The target is a MOSC domain-containing protein from a Chloroflexota bacterium.

Target sequence: MNGRVVALHVRPQKGDDPHPVASVTGRVGGGLEGDRHGHRETRAVLVIDRATHDELGLAPGDLREQITIEGLPGVTRLAPETDVRIGGVTLRVNGECEPCTHIGGILGQADVEAFRVSLEGRRGALCTVVAADGPIRVGDPVEVLVKA

Starting minibinder: QRFSLRHLEQVLELAADELARMTERQRERFARGMELAQAKVRASGGLVSKEEVLDAFMPFSDYIEYLLDRIAQ

Computed backbone of the complex, before any changes:
Amino acid sequence: MNGRVVALHVRPQKGDDPHPVASVTGRVGGGLEGDRHGHRETRAVLVIDRATHDELGLAPGDLREQITIEGLPGVTRLAPETDVRIGGVTLRVNGECEPCTHIGGILGQADVEAFRVSLEGRRGALCTVVAADGPIRVGDPVEVLVKA
Amino acid sequence: QRFSLRHLEQVLELAADELARMTERQRERFARGMELAQAKVRASGGLVSKEEVLDAFMPFSDYIEYLLDRIAQ
């Protein structure tokens, strides 16, 4: 199925707000260059579909994701070991990010438990970069790769 | 900072209210993460890094990082 990159964000250091970028480079075996999680393996890149943001009144990057996409509202539920091509990189999905009340606290939500519940099943997919032959740019295609 | 079985007990204590709000499936995933983290601690001679704990708790990584930071204070 096909989608598109809506926004890219990096947080260079712990405590930084998400910084929008027009493009970003992947590190094979890890995440995105310039991001504090870029050296992680299974939890290196968080991908969220903008349907989550639109339904909850959030801006891209608000949920601390590096890649915000459109056209794949089921991305959070992709099975582990699914590969997703995004621009010049291939990501491997390792599983969903489970919501907790902490993210609502960061965002100043009045009811952090209601916010946590609202994120169930749509908080994002945790991924590793498994191939990189070019950057990811805003507007790039997103494609779930099917097994041959 | 490195973490022991005692620190993993503190994670469970701090997470109690959150665990009570989880679905059964989410609690099973959390319990699996705890089992994996405990196994890593035992295999390493009693201490593991923050990243090793976070890998064990993969779907809860951000939450567990928050708790571990509180424990390390």

All structures and binding effects here were predicted rather than measured, and they may be mistaken.

The first candidate, with L54Y and D62T in the binder, underperformed the starting design in silico. In helix 3, Leu54 had rested against the target's Arg43, whereas tyrosine lay against Arg40. In helix 4, threonine only grazed the target's Cys97 and Arg123, giving up Asp62's salt bridge to that arginine. Binder Glu51 also lost its bridge to Arg43, and new hydrogen bonds elsewhere apparently did not compensate.

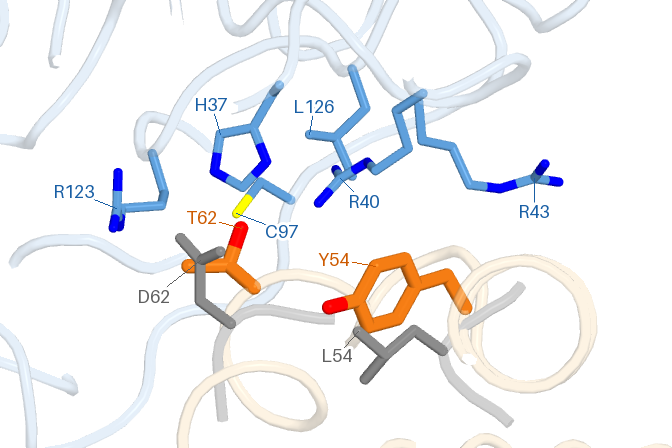
L54Y and D62T near target Arg40, Arg43 and Arg123, with old side chains in gray, new ones in orange and target residues in blue. In every panel, a dashed line is a polar contact in that particular model; the discussion ignores those that don't recur across predictions.

Q26K with Y66F underperformed by a wide margin in silico. Gln26, in helix 2, had hydrogen-bonded to the target's Glu98, and Tyr66, in helix 4, had leaned on its His102. The candidate could not be placed reliably on the target, so the damage could not be traced to either substitution.

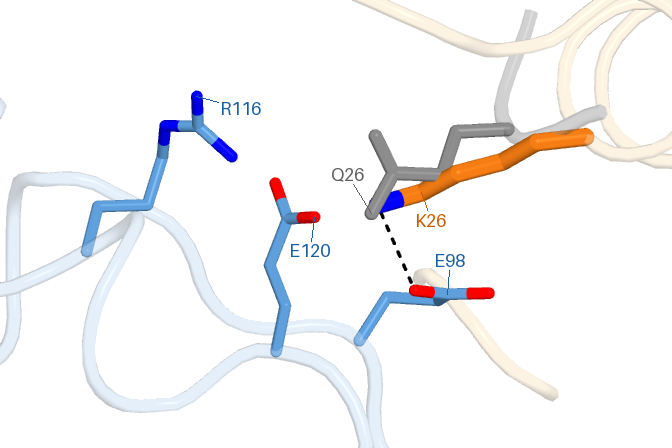
Q26K beside target Glu98, Arg116 and Glu120.

Next came P59N and S61D, which outperformed the baseline in silico. Asparagine kept the backbone hydrogen bond between the binder's loop and target Glu98, and added a hydrogen bond to the backbone of Glu96, something proline has no donor for. At the start of helix 4, aspartate turned serine's hydrogen bond with target Arg43 into salt bridges with Arg40 and Arg43. Either gain could have helped, and both substitutions joined the baseline.

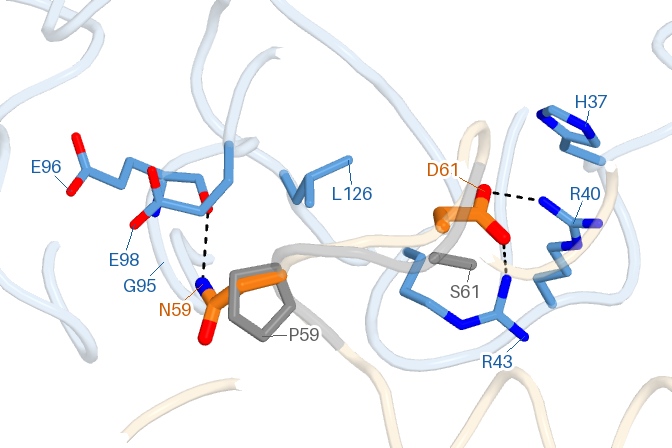
P59N and S61D with target Arg40, Arg43, Glu96 and Glu98.

With E65Y and Y66S, the design badly underperformed in silico. These neighbors in helix 4 had supplied salt bridges to the target's Arg36 and Arg40 and a ring against its His102. The pair removed both the charge and that ring, and no dependable binding arrangement emerged.

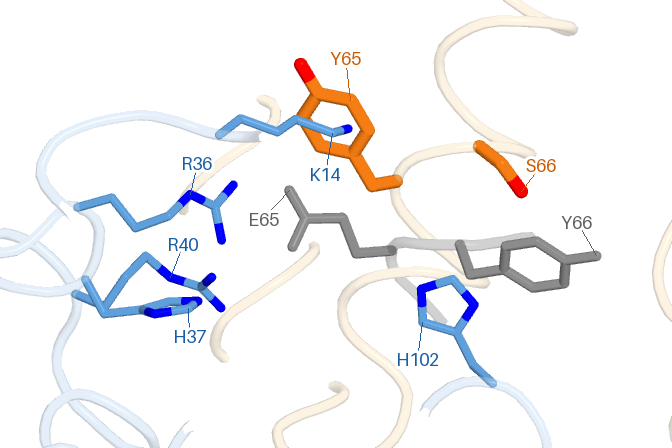
E65Y and Y66S near target Arg36, Arg40 and His102.

The candidate carrying E18D and E65Q underperformed in silico. Glu18, in helix 1, had nestled against the target's Cys100 and Thr101, hydrogen-bonding to the threonine's side chain and backbone. Aspartate, a carbon shorter, kept only the side-chain bond. Neutral Gln65 hydrogen-bonded to target Arg40 in place of the former salt bridges. Both changes looked conservative, yet reach and charge may each have mattered.

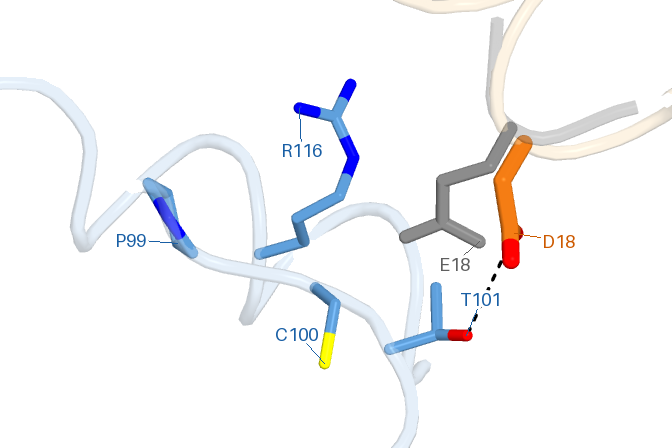
E18D beside target Cys100 and Thr101.

R21L and M58F together outperformed the baseline in silico. Arg21, in helix 1, had been lying against the target's Glu113; leucine touched both Glu113 and Arg116 and hydrogen-bonded to the latter through its backbone. In the loop, phenylalanine kept methionine's contact with target Asn94 and exchanged Arg43 for Thr42. Binder Asp62 gained a salt bridge to Arg43, while Glu65 lost its bridge to Arg40. Nonpolar packing may have improved at either site, and both substitutions were carried forward.

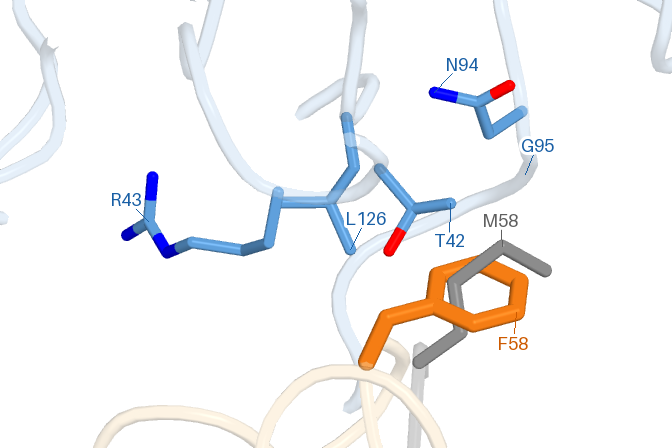
M58F among target Thr42, Arg43 and Asn94.

Putting two lysines in helix 1, E18K and L21K, made the design underperform sharply in silico, with no credible pose. Lysine could not accept hydrogen bonds from target Thr101 as Glu18 had, and replacing Leu21 brought positive charge to a site beside target Arg116. Either could have been disruptive.

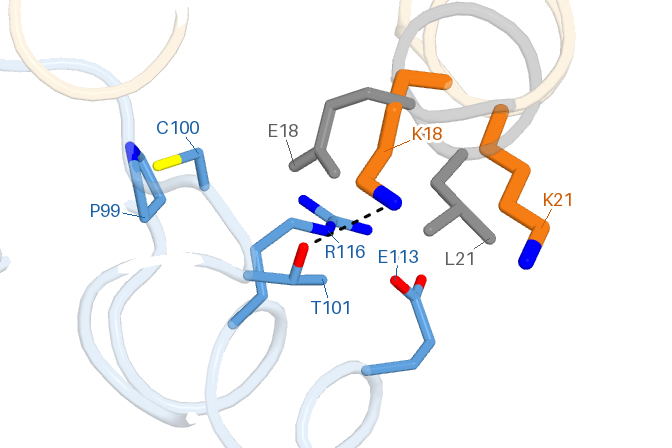
E18K and L21K near target Thr101, Glu113 and Arg116.

E18I with N59V also fell far short of the baseline in silico. The original side chains had hydrogen-bonded to the target backbone at Thr101 and Glu96, respectively. Their branched, nonpolar replacements could not do so, which may explain why the model of the complex became unreliable.

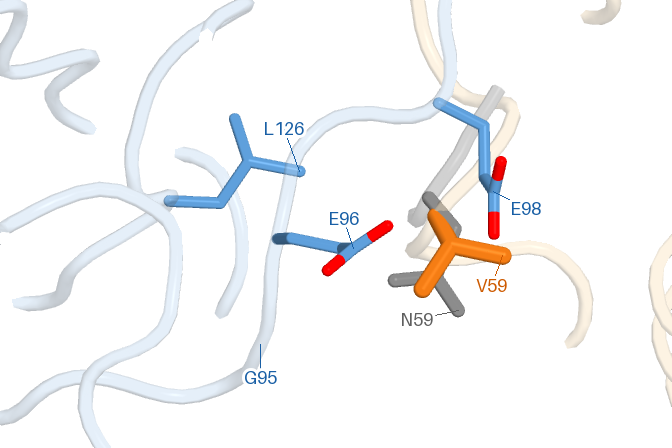
N59V next to target Gly95, Glu96 and Glu98.

In silico, the pairing of E18K and Y66N underperformed heavily. It removed the binder's hold on target Cys100 and Thr101 through Glu18, along with its aromatic contact on His102. Two anchors on one short stretch of the target went at once, and the binder's position was left uncertain.

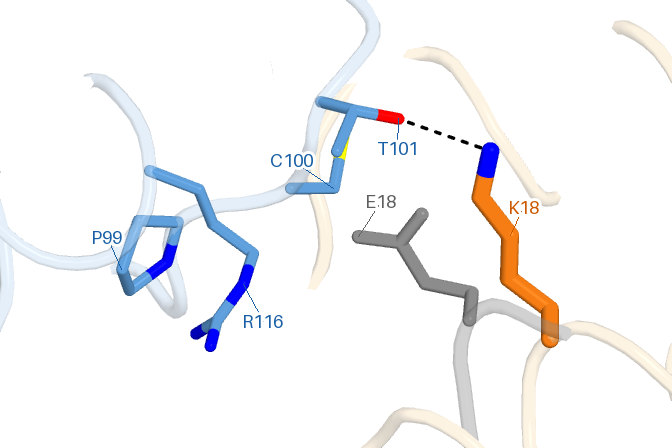
E18K facing target Cys100 and Thr101.

L21Y plus R29N greatly underperformed the baseline in silico. Tyrosine still touched target Glu113 and kept the backbone bond to Arg116, but its packing shifted from Arg116 to Thr101. In helix 2, Arg29 had formed salt bridges with the target's Glu96 and Glu98, while asparagine offered just a hydrogen bond to Glu98. Losing positive charge at this acidic patch was a plausible cause, though the bulkier tyrosine may have contributed.

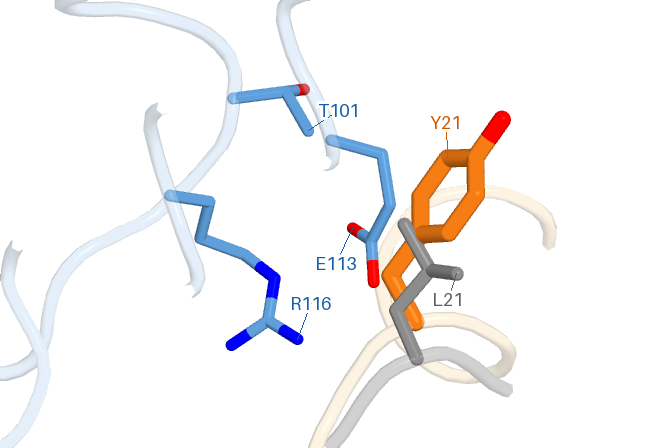
L21Y with target Thr101, Glu113 and Arg116.

The combination of L21W and K50R was another to underperform markedly in silico. Tryptophan retained the Glu113 contact and backbone bond but no longer packed against target Arg116. In helix 3, arginine stayed near target Lys14, preserving the like-charge pairing that Lys50 had. Binder Leu54 and Phe58 slipped off target Arg40 and Thr42 toward Arg43. These modest shifts did not clearly account for so large a drop.

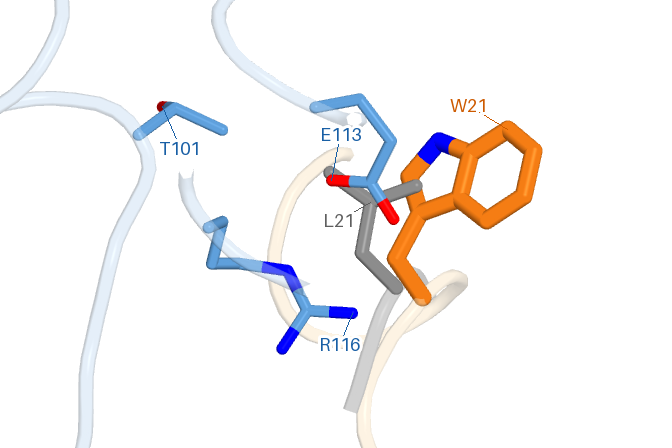
L21W near target Glu113 and Arg116.

For E18D with R25A, the result was severe underperformance in silico and no trustworthy pose. Alanine erased the salt bridges from Arg25, in helix 2, to target Glu96 and Glu98. An earlier candidate with Asp18 had still docked, suggesting that losing Arg25 mattered, alone or together with the shorter reach toward target Thr101.

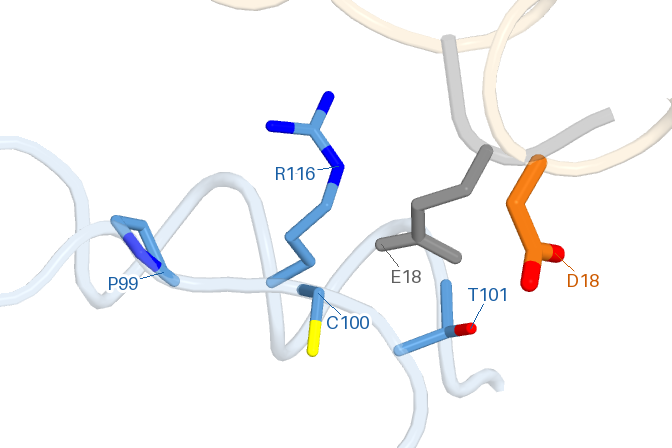
E18D alongside target Pro99, Cys100 and Thr101.

R29K and E51D outperformed the baseline in silico. Lysine preserved the salt bridges to target Glu96 and Glu98, although it no longer packed on Glu96. In helix 3, Glu51 had only brushed target Arg40, whereas the shorter aspartate settled against it and hydrogen-bonded to His39. Binder Leu21 lost its packing on Arg116. The new contacts at position 51 offered the more obvious explanation, but the substitutions were not tested apart, and both entered the baseline.

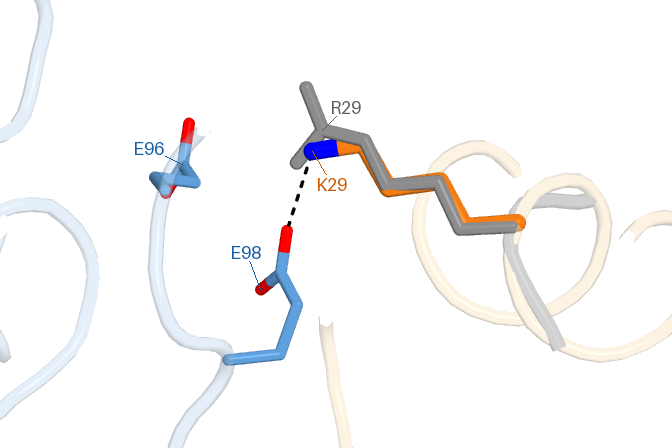
R29K opposite target Glu96 and Glu98.

The candidate with L54T and E65D underperformed in silico. Threonine replaced leucine's packing against target Arg40 with side-chain and backbone hydrogen bonds. Aspartate kept the salt bridge to target Arg36 and swapped Glu65's packing on Lys14 for a bridge. Exposed polar contacts compete with water, so they may have been worth less than the packing they displaced.

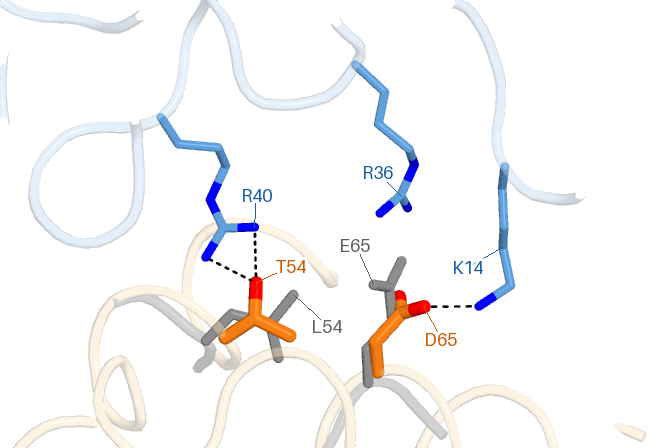
L54T and E65D with target Lys14, Arg36 and Arg40.

Y63W and E65A, both in helix 4, underperformed by a large margin in silico. Tryptophan sat against target Cys100 as tyrosine had, but alanine made no lasting contact where Glu65 had engaged target Lys14 and Arg36. That loss was the visible difference, though a cost from the larger ring could not be excluded.

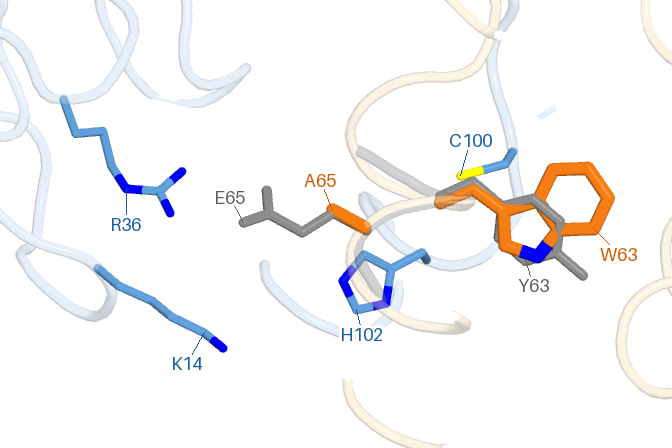
Y63W and E65A near target Lys14, Arg36 and Cys100.

L21N with Q26R landed far below the baseline in silico. Asparagine stayed against target Glu113, but the backbone bond to Arg116 disappeared. Arginine replaced Gln26's hydrogen bond to target Glu98 with salt bridges to Glu98 and Glu120, while also approaching the positive Arg116. Repulsion there, or the loosened helix 1 contact, may have outweighed the bridges.

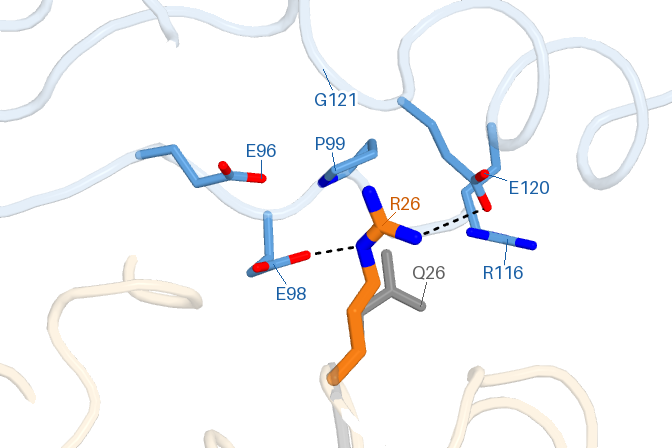
Q26R among target Glu98, Arg116 and Glu120.

K50Q and F60I underperformed in silico. Glutamine relieved the like-charge pairing with target Lys14 and hydrogen-bonded to it, and binder Glu65 gained a salt bridge to the same lysine. In the loop, however, isoleucine touched target Cys100 instead of Glu98, where Phe60 had rested, and binder Lys29 lost its bridge to Glu96. The weaker hold on the acidic patch may have outweighed the gains.

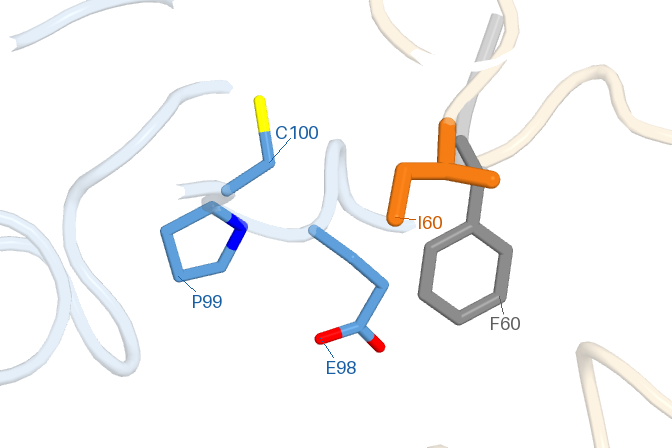
F60I beside target Glu98, Pro99 and Cys100.

The best design overall therefore carried R21L, R29K, E51D, M58F, P59N and S61D. It far outperformed the start in silico and had a confidently predicted interface.

Final minibinder: QRFSLRHLEQVLELAADELALMTERQREKFARGMELAQAKVRASGGLVSKDEVLDAFFNFDDYIEYLLDRIAQ

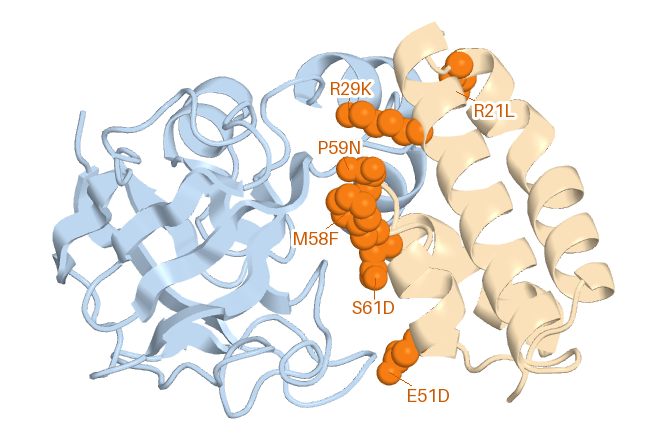
The final complex, with the target in pale blue, the binder in pale orange and side chains that differ from the start as orange spheres.

For this target, the predictions favored a binder matched to two oppositely charged patches. The target's Glu96 and Glu98 were best met by positive side chains at binder positions 25 and 29, a neutral glutamine at 26, and Asn59 bonding to their backbone. Its basic patch of Lys14, Arg36, Arg40, Arg43 and Arg123 suited acids at binder positions 55, 61, 62, 65 and 69, with glutamate preferred at 65 and a short aspartate at 51 reaching target His39.

The favored designs also kept binder Glu18 long enough to bond to the backbone of target Thr101, and leucines at 21 and 54 against target Glu113 and Arg40. Aromatic rings completed the fit, with binder Phe58 on target Thr42, Asn94 and Leu126, Phe60 on Glu98, Tyr63 on Cys100 and Tyr66 on His102.

Because substitutions came in pairs, the cautions for any single position are inferences. The predictions argued against replacing binder Glu18 or Tyr66, removing charge at 25, 29, 62 or 65, adding positive charge at 26, putting bulky or polar side chains at 21, and trading established packing for extra polar contacts.